# A nanobody against a helix-turn-helix protein

One arginine stands out in the site on this target, a helix-turn-helix protein from Alphaproteobacteria. It is the only positively charged side chain on a patch made largely of glutamates and nonpolar residues.

Target sequence: MTPAEISEARRTLSLTQGQLAAVMGLRGPAAISEWESGKRSPDGRSVRLIEAYLAGYRPGDWPI

Starting nanobody (VHH): QVQLVESGGRLVQTGGSLRLSCAASGDVDSIKNDGWFRQAPGKEREFVAAILVIYGSTYYADSVAGRFTISRDNAKNTVALQMNSLKPEDTAIYYCAATARYSRRGYIQYWGQGTQVTVSS

Here is the predicted structure of the unmutated complex.
């Protein structure tokens, strides 16, 4: 996923960077911020999980 | 633009099996994932299953895990839901869904018209 694709996915999900980090089991929003700026690339596990959320899969701690 | 058409919904007995199919047309190369949702009378539409096109990874709602199997034929752009061990609680309209990505519009979700599944006691 490109930085733009990650930002578009998060906007589609209506999540803040902190909320997306939380449902992905990440320590905080910094990882999401670095992906969206292009400073770092997400690993394959993170990409699959974001795409699963786009498909409608929801973990139990999804913010309402 | 993506068009989705479901088929295969019918009346079946508890413990029975049923296979739903969904045919995609239009901008099929833009599809990133496919899924199934369902809506029972008086309830909100709920996620059932998804498949990621590139990775082949599958995801299921807890209520159907182990009983339902989603699959995709990438050559035909068809998606199937094999439903086994059906229960009256599975009675719903089942909707095929697809999420496409466009460079200027981002992610857009498309929906079929739905197919009725009824599971009798």
């Amino acid at each position: 996923m490109t930085p733009a694709e990650i930002s578009e996915a998060r906007r589609t999900l209506s999540l803040t960077q902190g909320q997306l980090a939380a449902v992905m089991g990440l320590r905080g929003p910094a990882a999401i911020s670095e992906w969206e700026s292009g400073k770092r690339s997400p690993d394959g596990r993170s990409v699959r999980l974001i795409e699963a959320y786009l498909a409608g899969y929801r973990p139990g701690d999804w913010p309402i | 633009q993506v068009q989705l058409v479901e088929s295969g919904g019918r009346l079946v007995q508890t413990g029975g099996s049923l296979r739903l199919s969904c045919a995609a047309s239009g901008d099929v190369d833009s599809i990133k994932n496919d899924g199934w949702f369902r809506q029972a009378p008086g309830k909100e539409r709920e996620f059932v299953a998804a498949i990621l096109v590139i990775y082949g990874s599958t995801y299921y709602a807890d209520s159907v895990a182990g009983r339902f199997t989603i699959s995709r034929d990438n050559a035909k752009n068809t998606v199937a839901l094999q439903m086994n061990s059906l229960k009256p609680e599975d009675t719903a309209i089942y909707y095929c869904a697809a999420t496409a990505r466009y460079s200027r519009r981002g992610y857009i979700q498309y929906w079929g018209q739905g197919t009725q599944v009824t599971v009798s006691s």

None of these binders was made or assayed, so all structures and outcomes are predictions. Residues are numbered sequentially along each chain, not by an antibody scheme. Each step mutates the best design so far and is compared with it.

## CDR2 and CDR3 on the target's helices

What does L52T/S103T/G106P do? In the binder's CDR2, L52 rests against target R48 and E51, while S103 and G106 in CDR3 only graze target E8.

Predicted affinity falls sharply, and the binder cannot be placed with confidence. Threonine may be too short to replace leucine, or proline may distort CDR3, but the effects cannot be separated.

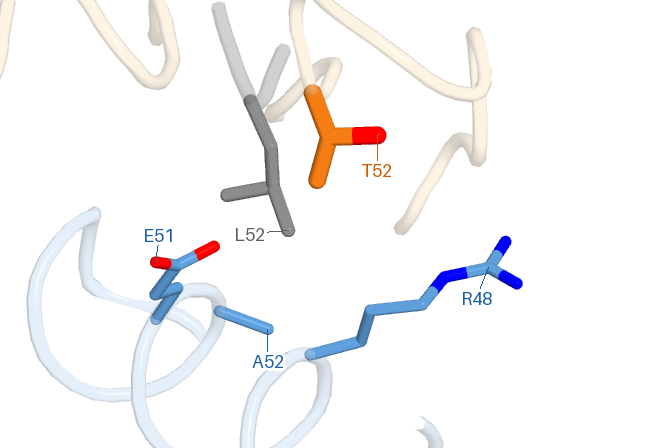
L52T, with the old side chain in gray, the new one in orange and target R48, E51 and A52 in blue. Throughout, dashed lines are the polar contacts of just the one model drawn; the text goes by what most predictions agree on, which may be fewer bonds.

How does S57L fare, given that this CDR2 serine only brushes target R48?

The design ranks lower. Leucine settles against R48, but binder Y55 loses its contact with target V47, which suggests that the added bulk displaces its neighbor.

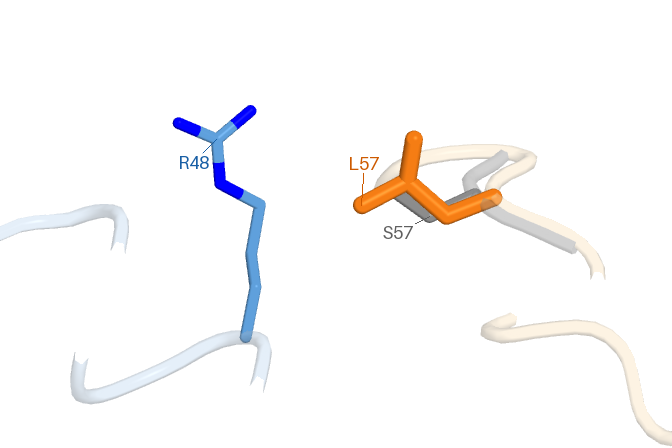
S57L beside target R48.

What follows from S57A/G106N/Y107H? Binder S57 and G106 make only marginal contact, whereas Y107 lies across target E8, A9 and L54.

The modelled interface deteriorates badly, leaving no reliable binding geometry. A smaller, more polar ring may cover A9 and L54 poorly, though the other mutations could share the blame.

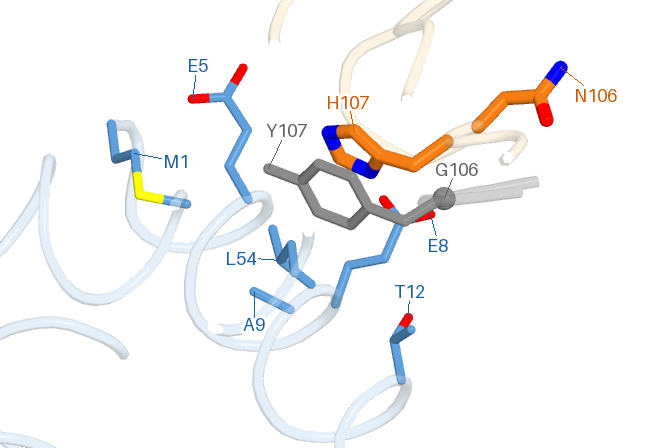
Y107H and G106N near target E5, E8, A9 and L54.

Does Y59K/T99V/Y107F shift the ranking? Binder Y59 leans on target A52 and Y57, T99 skims target L54, and Y107 covers target E8, A9 and L54.

This variant ranks far lower, and its placement is uncertain. One plausible cause is that a charged lysine suits the A52 and Y57 surface less well than an aromatic ring does.

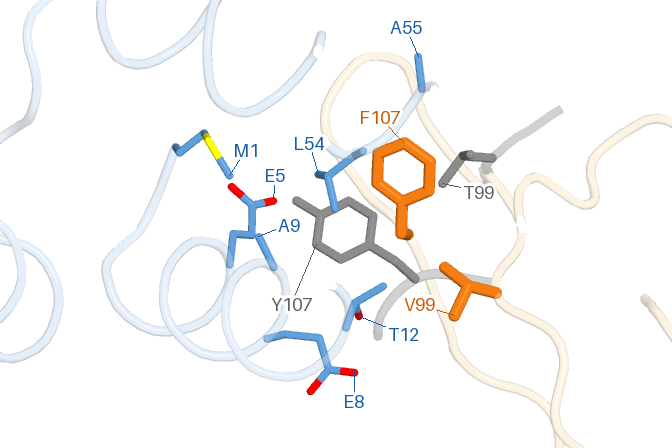
Y107F and T99V with target E8, A9, L54 and A55.

## CDR1 beside target E51 and A55

What happens with N33S/S103G? Binder N33 hydrogen-bonds to the backbone of target E51 and sits against A55, while S103 hardly reaches target E8.

Predicted affinity is about level, and the starting design is kept. Binder S33 only grazes A55 and G103 has no lasting contact, so the asparagine's hydrogen bond appears dispensable.

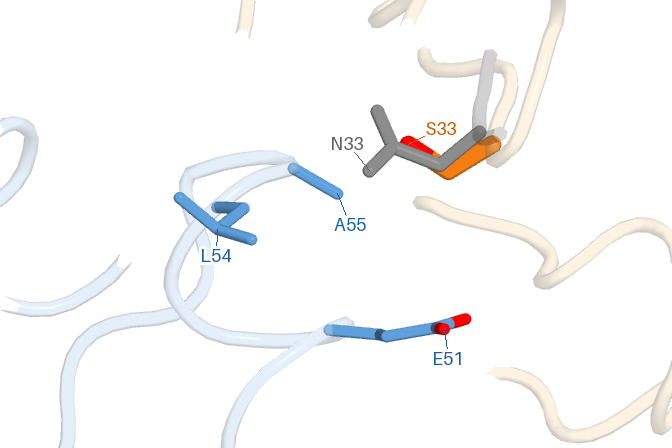
N33S near target E51, L54 and A55.

And if N33T alone replaces that asparagine, with its hold on target E51 and A55?

The ranking hardly moves, and the mutation is not carried forward. Threonine nestles against both residues without the hydrogen bond, again suggesting that a small neutral side chain is enough.

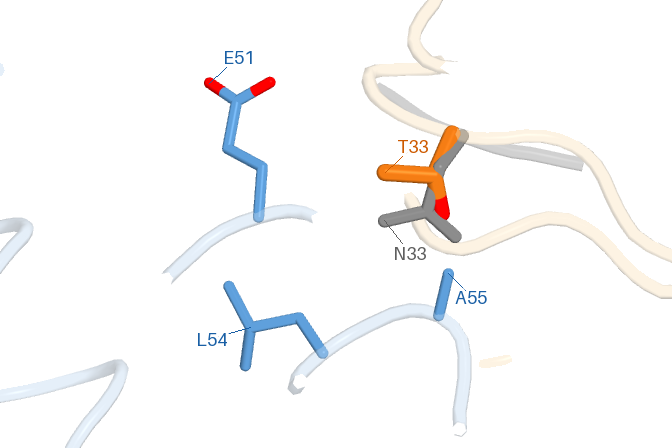
N33T near target E51, L54 and A55.

What about N33E/R101K? Besides replacing the same asparagine, it changes binder R101, which lies along target E5 and forms salt bridges with E5 and E8.

There is a large fall in predicted affinity, with no dependable model of the complex. The new glutamate may be repelled by target E51, and lysine keeps arginine's charge but lacks its broad, flat tip. Either could matter.

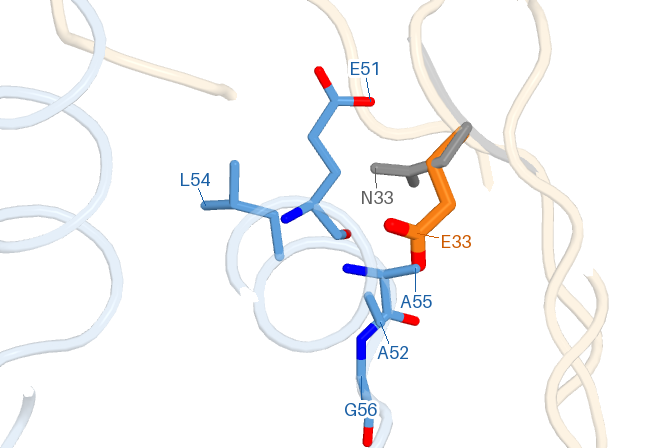
N33E laid onto the earlier design's pose, with target E51, L54 and A55.

## The aromatic contacts and the acidic helix

Where does Y59W/R101Q/G106R lead? Binder Y59 meets target A52 and Y57, R101 pairs with target E5 and E8, and G106 sits at the edge of E8.

It ranks far lower, and no convincing arrangement emerges. Tryptophan or arginine may be too bulky for its new position, but there are no contacts to establish the cause.

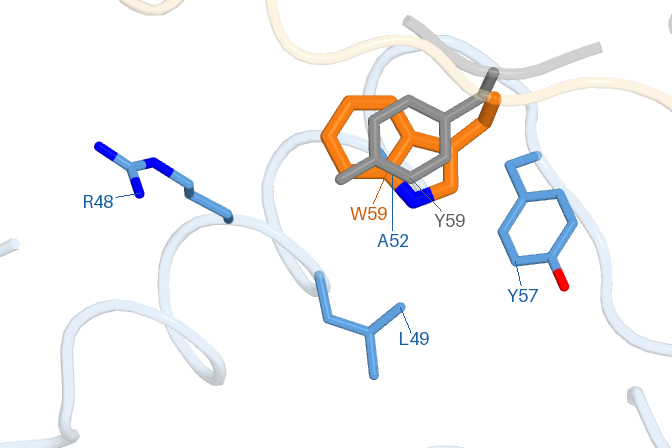
Y59W among target R48, L49, A52 and Y57.

How does the interface respond to R101L/Y107I? Aliphatic side chains replace the arginine bridging to target E5 and E8 and the tyrosine over target E8, A9 and L54.

The modelled interface deteriorates severely. Binder L101 touches only E5, with no salt bridges, and I107 keeps the tyrosine's partners, while binder Y55 loses target V47. The smaller side chains probably cover this surface less fully.

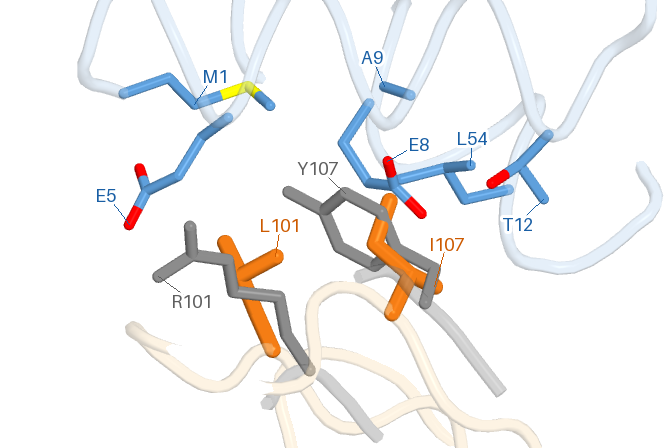
Y107I and R101L with target E5, E8, A9 and L54.

What comes of Y55D/Y59L? These CDR2 tyrosines lie on the target, Y55 against V47 and R48, and Y59 against A52 and Y57.

Predicted affinity falls steeply, and the binder finds no well-defined position. Aspartate could in principle pair with R48, but that does not appear to compensate for removing both rings.

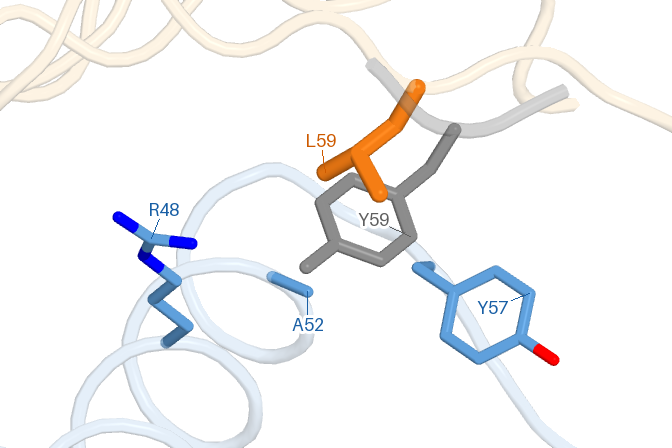
Y59L with target R48, A52 and Y57.

What does R101Y do by itself, putting a neutral ring where arginine pairs with target E5 and E8?

Predicted affinity rises, and this becomes the best design so far. Binder Y101 lies against both glutamates with no salt bridge. Glutamate has a nonpolar stem beneath its charged tip, and a broad ring may cover those stems well.

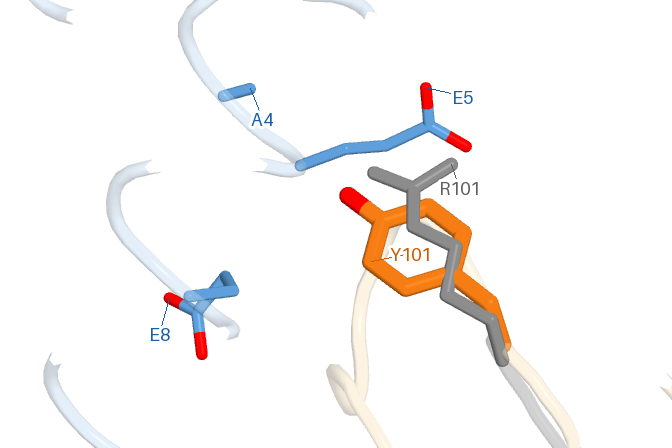
R101Y beside target A4, E5 and E8.

With Y101 in place, how does Y107W/Q109R compare? Binder Y107 covers target E8, A9 and L54 and now also hydrogen-bonds to the backbone of target E5, while Q109 just reaches L54.

The modelled interface improves, and both mutations are kept. W107 preserves the tyrosine's contacts and extends its packing to target M1 and E5. R109 hydrogen-bonds to the backbone of target L54 and A55, and binder Y101 gains a hydrogen bond to E8. The larger ring may fill the space between the helices, and arginine may suit the exposed carbonyls at a helix end, but neither can be credited alone.

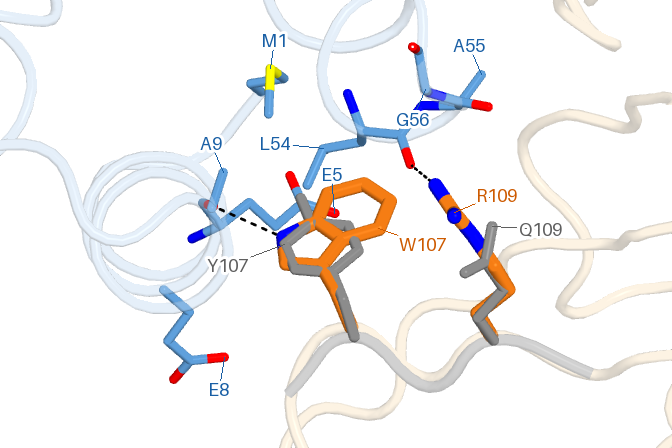
Y107W and Q109R with target M1, E5, E8, A9, L54 and A55.

## CDR1 and CDR3 around target L54

What is the effect of N33L/Y102K/W107Q? Binder N33 still holds target E51 and A55, Y102 skims target E8, and W107 spans target M1, E5, E8, A9 and L54.

The variant ranks far below the best design so far and has no trustworthy placement. Losing tryptophan's wide surface is a likely cause, although the other mutations may contribute.

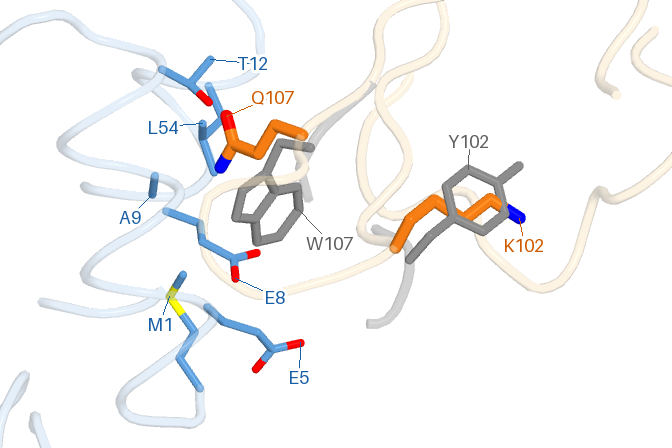
W107Q and Y102K laid onto the earlier design's pose, with target M1, E5, E8 and L54.

How does K32R/N33A/T99V turn out? Binder K32 lightly touches target E51, N33 bonds to that residue's backbone and rests on target A55, and T99 brushes target L54 and A55.

It ranks higher, and all three mutations join the best design so far. R32 forms a salt bridge with target E5, and V99 presses against L54. A33 keeps only faint contact, and binder Y101 loses its hydrogen bond to target E8. Arginine's reach and valine's methyl in place of a hydroxyl may together outweigh the lost hydrogen bonds. T99V was also in the fourth step, a reminder that a poor combination does not rule out each of its members.

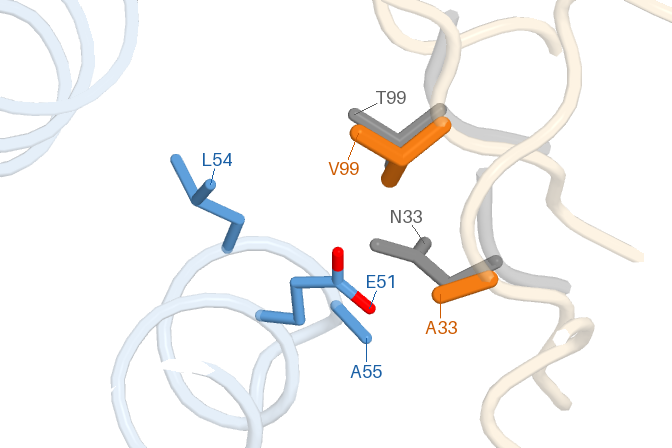
N33A and T99V with target E51, L54 and A55.

## CDR2 around target R48

What does R32N/Y55W/S57Y bring? Binder R32 pairs with target E5, Y55 lies on target V47 and R48, and S57 scarcely meets R48.

Predicted affinity falls. The binder's new Y57 rests on R48 and hydrogen-bonds to it, but N32 gives up the salt bridge and W55 misses V47. Those losses seem to exceed the gain.

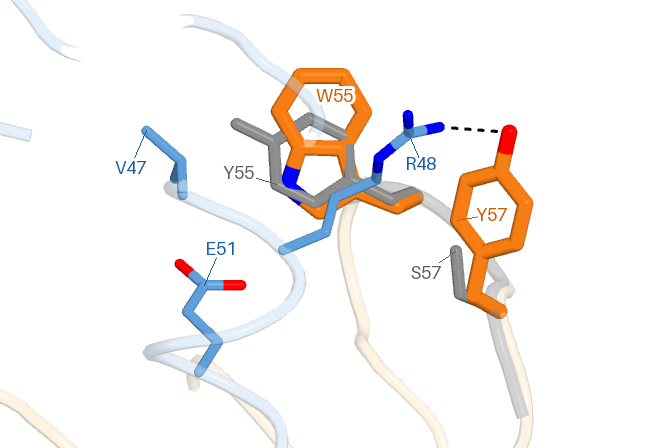
Y55W and S57Y near target V47, R48 and E51.

Where does S57G/Y59T/W107M rank? Binder S57 is peripheral, Y59 covers target A52 and Y57, and W107 reaches from target M1 and the acidic helix to L54.

It comes out far lower, with the binder's position unresolved. The removal of both aromatic surfaces is a reasonable explanation, though their shares are unknown.

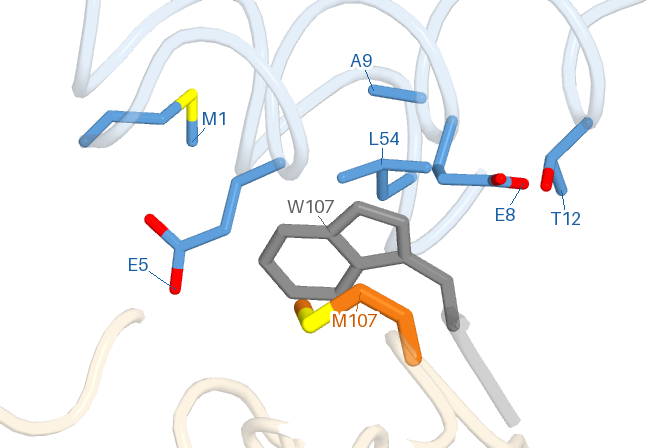
W107M laid onto the earlier design's pose, with target M1, E5, E8, A9 and L54.

What if S57E puts a negative charge where serine grazes target R48?

Predicted affinity is essentially unchanged, so serine stays. Binder E57 does form a salt bridge with R48, but the attraction may only repay the cost of shedding water and fixing flexible side chains in place.

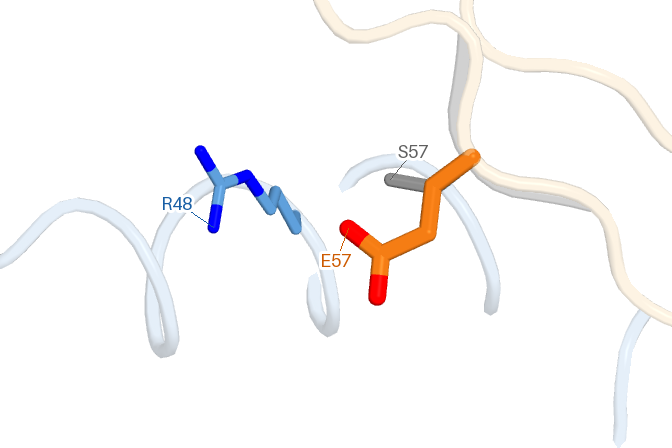
S57E beside target R48.

## The whole interface

The best design overall carries K32R/N33A/T99V/R101Y/Y107W/Q109R. It ranks far higher than the start, and its interface is modelled with confidence.

Final sequence: QVQLVESGGRLVQTGGSLRLSCAASGDVDSIRADGWFRQAPGKEREFVAAILVIYGSTYYADSVAGRFTISRDNAKNTVALQMNSLKPEDTAIYYCAAVAYYSRRGWIRYWGQGTQVTVSS

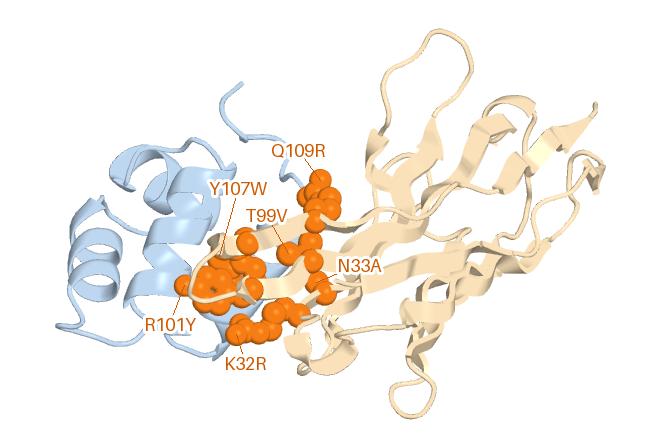
The final complex, with the target in pale blue, the binder in pale orange and side chains that differ from the start as orange spheres.

The predictions favor broad aromatic rings in CDR3: Y101 over target E5 and E8, and W107 across target M1, E5, E8, A9 and L54. Around these, they favor a small nonpolar V99 against target L54, R109 bonding to that residue's backbone, and R32 pairing with target E5. Only the gain from R101Y is isolated by a single mutation.

The rest of the modelled interface relies on original aromatic and nonpolar residues: binder F47 on target G56 and Y57, L52 on target R48 and E51, Y55 on target V47 and R48, and Y59 on target A52 and Y57. Binder position 33 accepts small neutral side chains, and serine suffices at 57.

The predictions argue against leucine at binder position 57 and against combinations that remove the rings at 55, 59 or 107. They also give little reason to add a charge merely to match one on the target, since a new salt bridge need not raise predicted affinity.